Biochemist: The binder covers a face of the target made of several strands and the loops beside them. Tyrosines are plentiful there, with a tryptophan and a phenylalanine among them, and charged residues of both signs sit around the loops. The target is a bacterial DUF427 domain-containing protein, and the binder is a nanobody. Here are both chains, each numbered straight through from its first residue.

Target sequence: MYVRKIIVKSSDGTILAQGNIGKGVVHVEGNYYFDKSLVNFDLIKMMGNGQQYTCPIKRGTCDYYNLVNSNGETVTEEIGWVYEKVNNEMFKLVEHKMAFYSYGRGLDILTEE

Starting nanobody: QVQLVETGGGLVQTGGSLRLSCKASGRTRRIIAMGWFRQAPGKERDFVAKINFNDGSTTYADSVKGRFTISRDNASNMVYLLMNNLKPEDTAVYYCAAEPPPGFLGDDPRFYDYWGQGTQVTVSS

This is the structural model for those sequences.
Amino acid sequence: MYVRKIIVKSSDGTILAQGNIGKGVVHVEGNYYFDKSLVNFDLIKMMGNGQQYTCPIKRGTCDYYNLVNSNGETVTEEIGWVYEKVNNEMFKLVEHKMAFYSYGRGLDILTEE
Amino acid sequence: QVQLVETGGGLVQTGGSLRLSCKASGRTRRIIAMGWFRQAPGKERDFVAKINFNDGSTTYADSVKGRFTISRDNASNMVYLLMNNLKPEDTAVYYCAAEPPPGFLGDDPRFYDYWGQGTQVTVSS
């Protein structure tokens, strides 16, 4: 079975990201990472509190992002993350890509063949 | 700030079954994966199984493949380990562990930040 397309939707059905495996989407550690060009950043804003996580295995630090409405108001906190720098070459493929939580945030991550 | 509590351990005969449970409480919103490790007396903690919370994928140690099943109940923050066809070499303290997001899905206990207190499983011949 070959999974080709991944779609991330908010609870109201709005597409937050979509793309094909191998064409801007990679599947790493059970998470789908999307090229930024595939992500709707009009509705996604970096958390303003500067919160980050530094992963000792990836040797990288990620920033967290919120879902916002058209007025820029936060609808859902901490829906995903981006590693802007990854020093472990085994994980370099996730650098500058956005991944999303599939649970606890009212998002759906759908897979299509 | 995550608490993990294991239950379901006990004494069972060779060929028997047990179901371990792990409940996560506290700041569980960021957990990306949970798993099970085990430690026999005088030995290191060994990986048993893990489940990724985002895509539901599972990984097992070779020694338990086909006999153990890890699963997750999203509604109750529970992770389970169903252990079938138990052998004396499965005797150990079993620990539930969790990775903070965006976690590394390794089988090395040093990568897990949160641990339960452990539950004893004893398999008699």
């Amino acid at each position: 079975m070959y999974v080709r397309k991944i779609i991330v939707k908010s609870s109201d059905g709005t597409i937050l990201a979509q793309g094909n495996i191998g064409k801007g989407v990679v599947h790493v550690e059970g998470n789908y990472y999307f090229d930024k060009s595939l992500v709707n950043f009009d509705l996604i804003k970096m958390m303003g509190n500067g919160q980050q996580y530094t992963c000792p295995i990836k040797r990288g630090t990620c920033d967290y992002y919120n879902l916002v409405n058209s007025n820029g108001e936060t609808v859902t906190e901490e829906i995903g993350w981006v590693y802007e720098k990854v020093n472990n070459e085994m994980f370099k493929l996730v650098e500058h890509k956005m991944a999303f939580y599939s649970y606890g945030r009212g998002l759906d991550i759908l897979t299509e063949e | 700030q995550v608490q993990l509590v294991e239950t379901g351990g006990g004494l069972v005969q060779t060929g028997g079954s047990l179901r371990l449970s792990c409940k996560a409480s506290g700041r569980t919103r960021r957990i990306i994966a949970m798993g099970w490790f085990r430690q026999a007396p005088g030995k290191e903690r060994d990986f048993v199984a893990k489940i990724n919370f985002n895509d539901g994928s599972t990984t097992y140690a070779d020694s338990v493949k086909g006999r153990f099943t890890i699963s997750r109940d999203n509604a109750s923050n529970m992770v389970y380990l169903l252990m079938n066809n138990l052998k004396p070499e499965d005797t150990a303290v079993y620990y539930c562990a969790a990775e903070p997001p965006p976690g590394f899905l390794g089988d090395d206990p040093r990568f897990y930040d949160y641990w339960g207190q452990g539950t004893q499983v004893t398999v008699s011949s």

How does the nanobody sit on that face, and how far can we trust the picture?

Structural biologist: Treat every structure and every effect on binding here as a model's reasonable guess, not a measurement. In the starting model, CDR1 places R29 near the target's E77, G104 and R105, and R30 in a salt bridge with the target's E78. In CDR2, N52, N54 and D55 reach polar groups on the target, while F53 packs on its Y103. CDR3 is greasier: P100 and P102 lie on target aromatics, and F104 and F111 both pack on the target's I57.

Biochemist: Start in CDR3 with a double mutation, E99N plus F111D. E99 has no steady contact with the target, while F111 packs on the target's I57. What happens?

Structural biologist: Predicted affinity decreases, so the starting design remains the incumbent. The model no longer settles on a binding position. Aspartate's charge is a poor match for an isoleucine, so F111D may well contribute, but the pair can't be separated here.

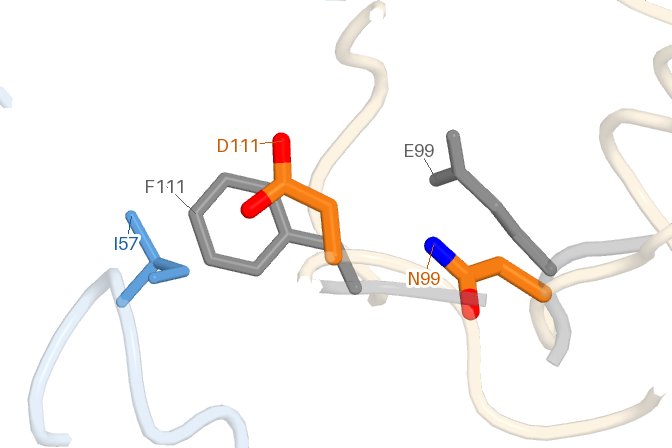
Close-up of F111D and E99N, with the old side chains in gray, the new ones in orange and the target's I57 in blue. Only one of the repeated predictions is pictured each time, with dashes for its possible hydrogen bonds; some don't hold up in repeat predictions, and the text doesn't count them.

Biochemist: Now R30Y in CDR1, alone. R30 hydrogen-bonds to the target's Q51, and packs against and salt-bridges E78. Does a tyrosine hold that spot?

Structural biologist: Predicted affinity falls sharply, and the mutation is dropped. The predicted pose becomes uncertain. Tyrosine can still hydrogen-bond, but it has no positive charge to pair with E78, which is the likely loss.

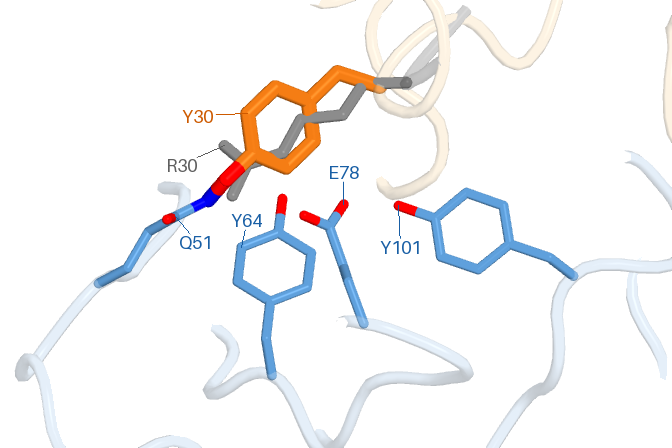
Close-up of R30Y, with the target's Q51, Y64, E78 and Y101.

Biochemist: The next design changes R30 again, to serine, together with N54S in CDR2. N54 is busy: its side chain hydrogen-bonds to the target's N31 and S102 and to the backbone of F100 and S102, and it packs on Y101. Its own backbone bonds to S102 as well.

Structural biologist: There is a large drop in predicted affinity, and the incumbent stays. No dependable pose comes out. Serine is small and uncharged, so it can't replace the salt bridge to E78, and at position 54 it is shorter than asparagine. Either change could hurt; the design doesn't say how much each one does.

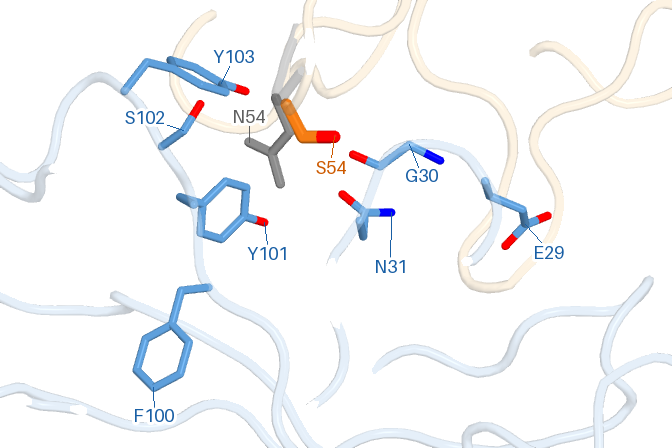
Close-up of N54S, laid onto the earlier design's pose, with the target's E29, G30, N31, F100, Y101, S102 and Y103.

Biochemist: R30 once more, now to isoleucine, with D55E beside it. D55 hydrogen-bonds to the target's H27 and packs on G30. Glutamate keeps the charge and adds length.

Structural biologist: Predicted affinity goes down by a wide margin, so neither mutation is kept. The model can't place this binder with confidence. Isoleucine brings grease but no charge to face E78, consistent with the other R30 replacements. What D55E does by itself remains open.

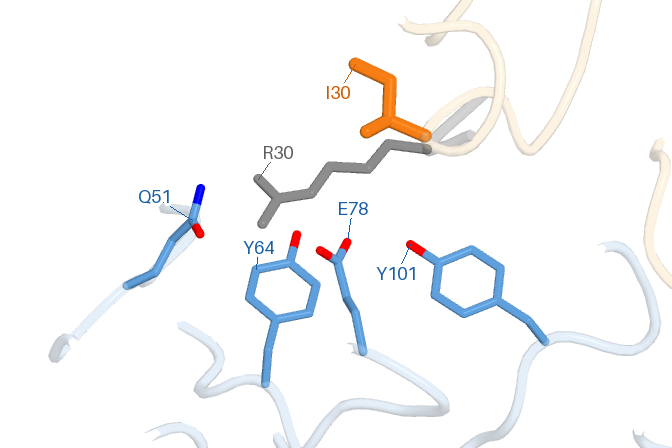
Close-up of R30I, laid onto the earlier design's pose, with the target's Q51, Y64, E78 and Y101.

Biochemist: Back to F111, which packs on I57. F111W is a single mutation that keeps an aromatic ring and makes it larger. Is bigger better?

Structural biologist: Predicted affinity is essentially unchanged, and the incumbent keeps its phenylalanine. W111 still packs on I57 and also reaches the target's P56. The likely reading is that either aromatic suits this greasy patch, and that the extra contact adds little.

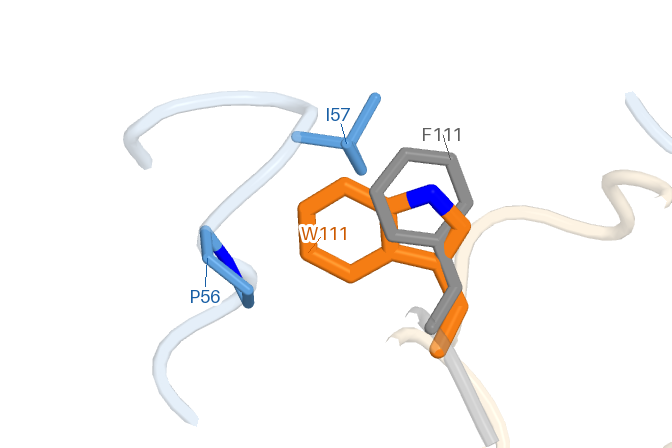
Close-up of F111W, with the target's P56 and I57.

Biochemist: Next, N52R in CDR2 with F104A in CDR3. The side chain of N52 hydrogen-bonds to the backbone of the target's E29, and N52 packs on G30. F104 packs on I57. One residue gains length and charge while the other loses most of its bulk.

Structural biologist: Predicted affinity increases, and this design becomes the new incumbent. R52 only grazes E29 and G30, A104 still packs on I57, and the unchanged I32 now packs on the target's W81. An arginine near the acidic E29 is plausible chemistry, but the two mutations come together, so neither can claim the gain.

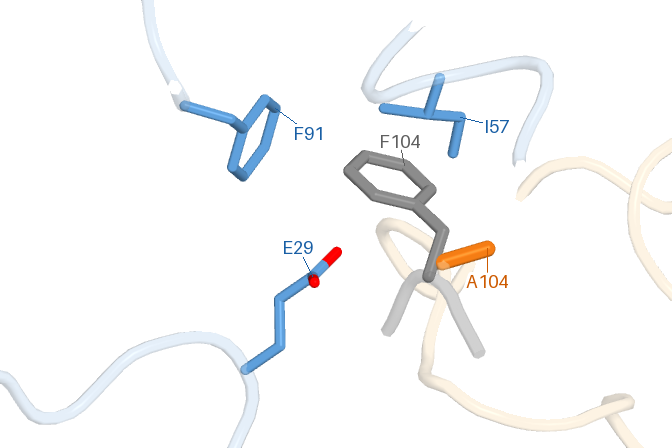
Close-up of F104A, with the target's E29, I57 and F91.

Biochemist: On that incumbent, take I31F with D55G. I31 bonds through its backbone to the target's Y103, and D55 still holds H27 and packs on G30.

Structural biologist: Predicted affinity drops steeply, and the incumbent stands. The binding position is no longer well defined. Glycine has no side chain with which to hydrogen-bond to H27, which may be part of the cost. I31F isn't tested separately, so its share is unknown.

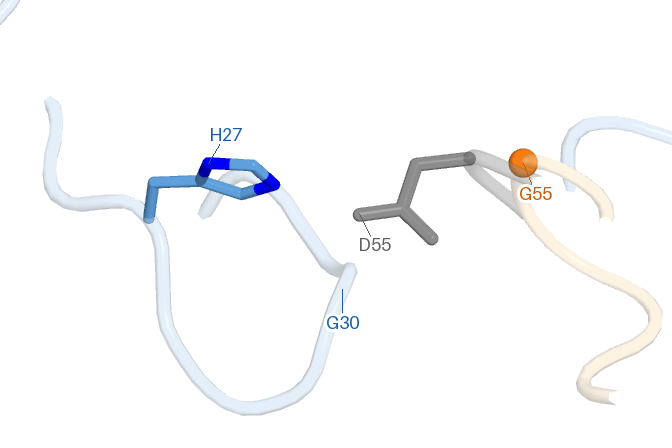
Close-up of D55G, with the target's H27 and G30.

Biochemist: P102 sits in the middle of CDR3, packing on the target's Y53, W81 and Y83, with a backbone hydrogen bond to K58. P102F would put a ring among rings. Does it help?

Structural biologist: It makes almost no difference to predicted affinity, and P102 stays. The contacts do change: F102 lightly touches E29, C55 and K58, and I32 loses its packing on W81. Those losses would suggest a weaker design, so the contacts don't explain the even result.

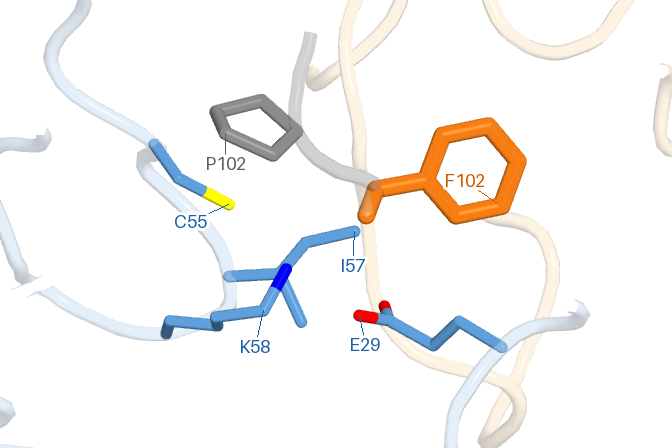
Close-up of P102F, with the old binder laid onto the new pose and the target's E29, C55, I57 and K58.

Biochemist: Now two neighbors in CDR2, R52L and F53P. R52 grazes E29 and G30, and F53 packs on the target's Y103.

Structural biologist: Predicted affinity falls a long way, and both mutations are set aside. The model finds no reliable pose. Leucine gives up the charge near E29, and proline gives up the aromatic ring that lies against Y103. Both are plausible costs, but they can't be weighed separately.

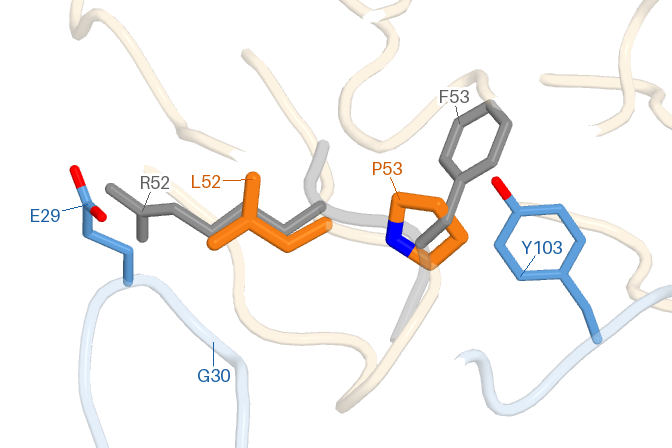
Close-up of F53P and R52L, with the target's E29, G30 and Y103.

Biochemist: Another pair: I32L in CDR1 and D55Y in CDR2. I32 packs on W81, and D55 has its bond to H27 and its packing on G30. Position 55 has already seen glutamate and glycine, each alongside another mutation. What does a tyrosine do?

Structural biologist: Predicted affinity rises, and the pair is carried forward as the new incumbent. Y55 packs on the target's N31, Y32, S102 and I109, and its side chain hydrogen-bonds to the backbone of F100. L32 packs on Y101 as well as W81. Some contacts of N54 and P101 are lost. Tyrosine offers both a ring and a hydroxyl to this mixed surface, a likely advantage, though I32L may share in the gain.

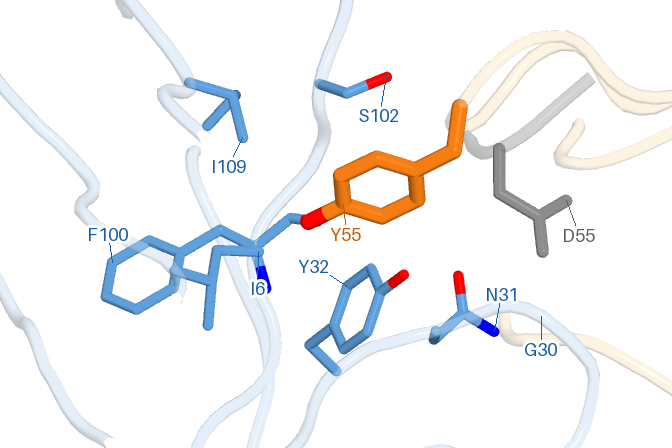
Close-up of D55Y, with the target's I6, G30, N31, Y32, F100, S102 and I109.

Biochemist: Then L32G with N54H. L32 packs on W81 and Y101, while N54 hydrogen-bonds to N31 and to the backbone of F100 and S102, and packs on Y101.

Structural biologist: The predicted loss of affinity is large, and the incumbent is unchanged. Confidence in the pose disappears. Glycine has no side chain to pack on W81 and Y101, so a cost there is likely. The histidine's effect can't be judged from this pair.

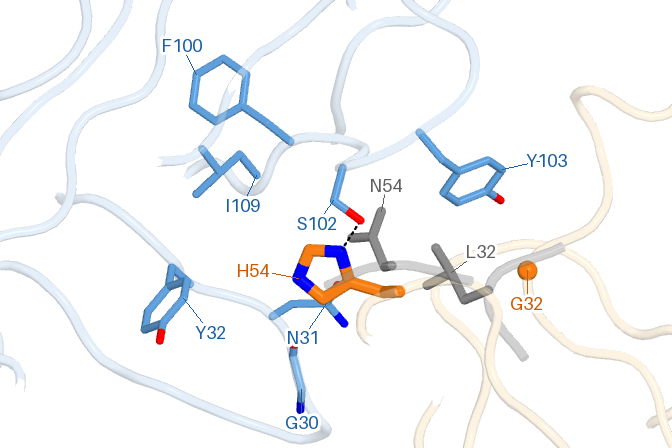
Close-up of N54H and L32G, with the target's G30, N31, Y32, F100, S102, Y103 and I109.

Biochemist: The next design puts isoleucine back at position 32, L32I, and adds F111D. L32 has its packing on W81 and Y101, and F111 its packing on I57.

Structural biologist: Predicted affinity is much lower, so both are rejected. The model again fails to commit to a pose. F111D has now appeared in two losing pairs, which fits a charge being unwelcome beside I57. Neither pair isolates it, and the cost of L32I is also unresolved.

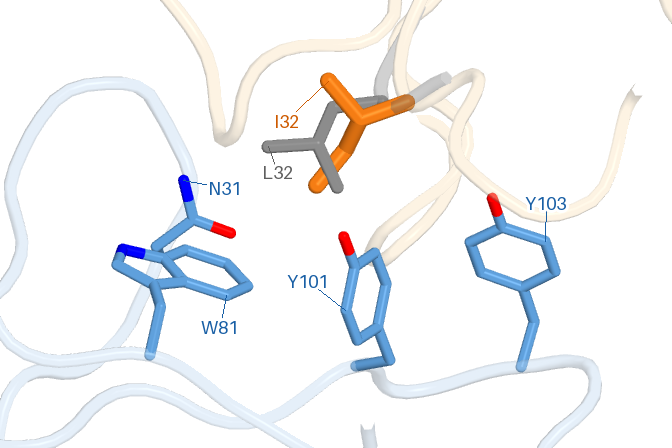
Close-up of L32I, with the target's N31, W81, Y101 and Y103.

Biochemist: R29F is a single mutation. The side chain of R29 hydrogen-bonds to the backbone of E77 and G104, and its own backbone bonds to Y103 and R105. It also packs on R105, a like charge close by. Could losing that charge be a relief?

Structural biologist: No: predicted affinity decreases greatly, and R29 stays. The pose is no longer predicted with confidence. The likely reason is that phenylalanine's side chain can't make those hydrogen bonds, and removing the like charge doesn't make up for it.

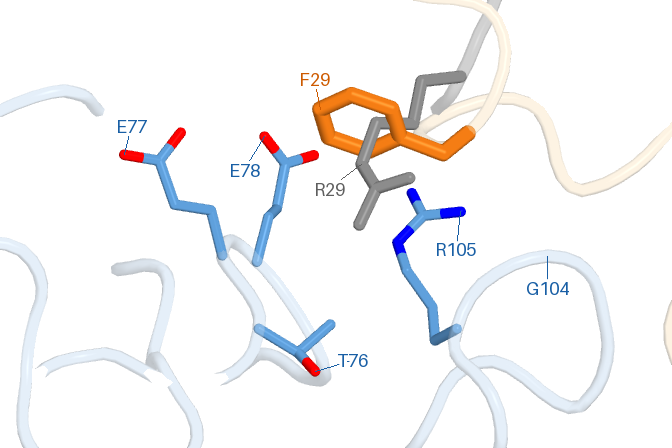
Close-up of R29F, with the target's T76, E77, E78, G104 and R105.

Biochemist: Position 32 by itself now, with L32D. The leucine packs on W81 and Y101.

Structural biologist: Predicted affinity falls heavily, and the leucine is kept. D32 just brushes Y101 and Y103, and the packing on W81 is gone. Nearby, R29 and R30 each lose a hydrogen bond, while N54 and P101 pick up some contacts. A charged side chain is probably a poor substitute for a greasy one against these aromatics.

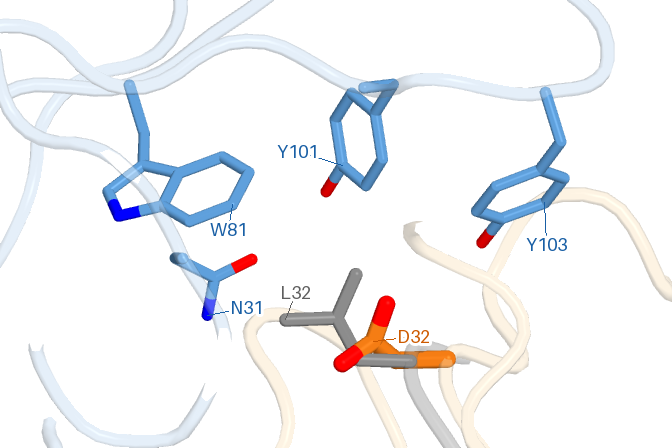
Close-up of L32D, with the target's N31, W81, Y101 and Y103.

Biochemist: P101G, also alone. P101 has only light contact with the target's Y53 and Y64. Glycine is smaller and gives the loop more freedom. Which way does it go?

Structural biologist: Predicted affinity increases, and G101 joins the incumbent. G101 touches the same two tyrosines just as lightly. Elsewhere N54 packs on S102 and F111 on P56, while Y55 loses N31. These shifts are modest and don't clearly explain the gain.

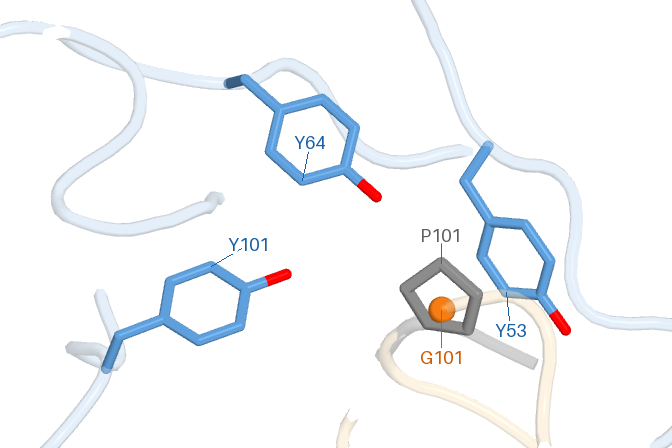
Close-up of P101G, with the target's Y53, Y64 and Y101.

Biochemist: Consider R27D with P100R. R27 lightly touches E78, and P100 packs on Y53.

Structural biologist: Predicted affinity goes down, and the incumbent holds. Neither new residue keeps a steady contact with the target. Aspartate puts a negative charge near the acidic E78, and the packing on Y53 is lost, so either could contribute.

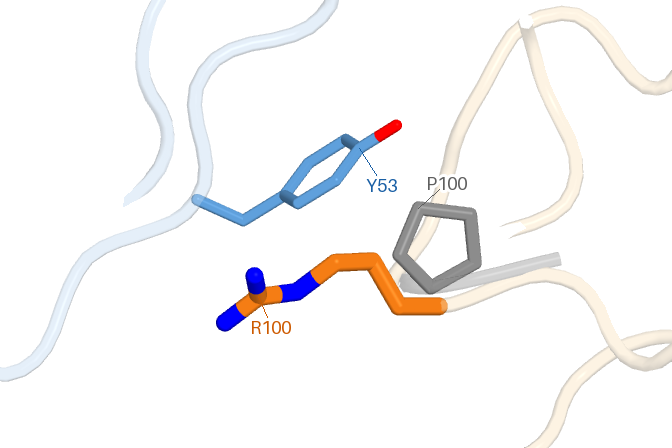
Close-up of P100R, with the target's Y53.

Biochemist: That completes the series. Which design stands best, and what does it carry?

Structural biologist: The P101G design is the overall best, with N52R, F104A, I32L, D55Y and P101G together. Its predicted affinity is far higher than the starting design's.

Best design: QVQLVETGGGLVQTGGSLRLSCKASGRTRRILAMGWFRQAPGKERDFVAKIRFNYGSTTYADSVKGRFTISRDNASNMVYLLMNNLKPEDTAVYYCAAEPGPGALGDDPRFYDYWGQGTQVTVSS

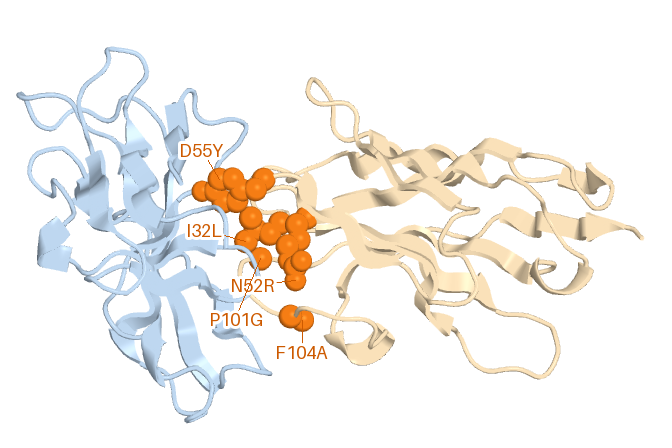
The whole final complex, with the target in pale blue, the binder in pale orange and the side chains that differ from the start as orange spheres.

Biochemist: So what does this target want from a binder?

Structural biologist: The predictions favor arginines at 29 and 30 in CDR1. R29 hydrogen-bonds to the target's backbone, and R30 pairs with E78; tyrosine alone fails there, as do serine and isoleucine in pairs. Position 32 wants a greasy side chain against W81 and Y101, and a charge there is costly. Leucine is in the best design, though its edge over isoleucine is unproven.

In CDR2, the favored set is R52 near E29, F53 on Y103, N54 for its hydrogen bonds, and Y55 across Y32, S102 and I109. The evidence there comes from paired mutations, so it is softer.

In CDR3, keep an aromatic at 111 over P56 and I57, and be wary of a charge there. Alanine is enough at 104 in the best design, and glycine is favored at 101. P100 and P102 both lie on target aromatics, yet phenylalanine at 102 does about as well. Above all, avoid giving up the arginines at 29 and 30, or placing a charge where the target offers grease.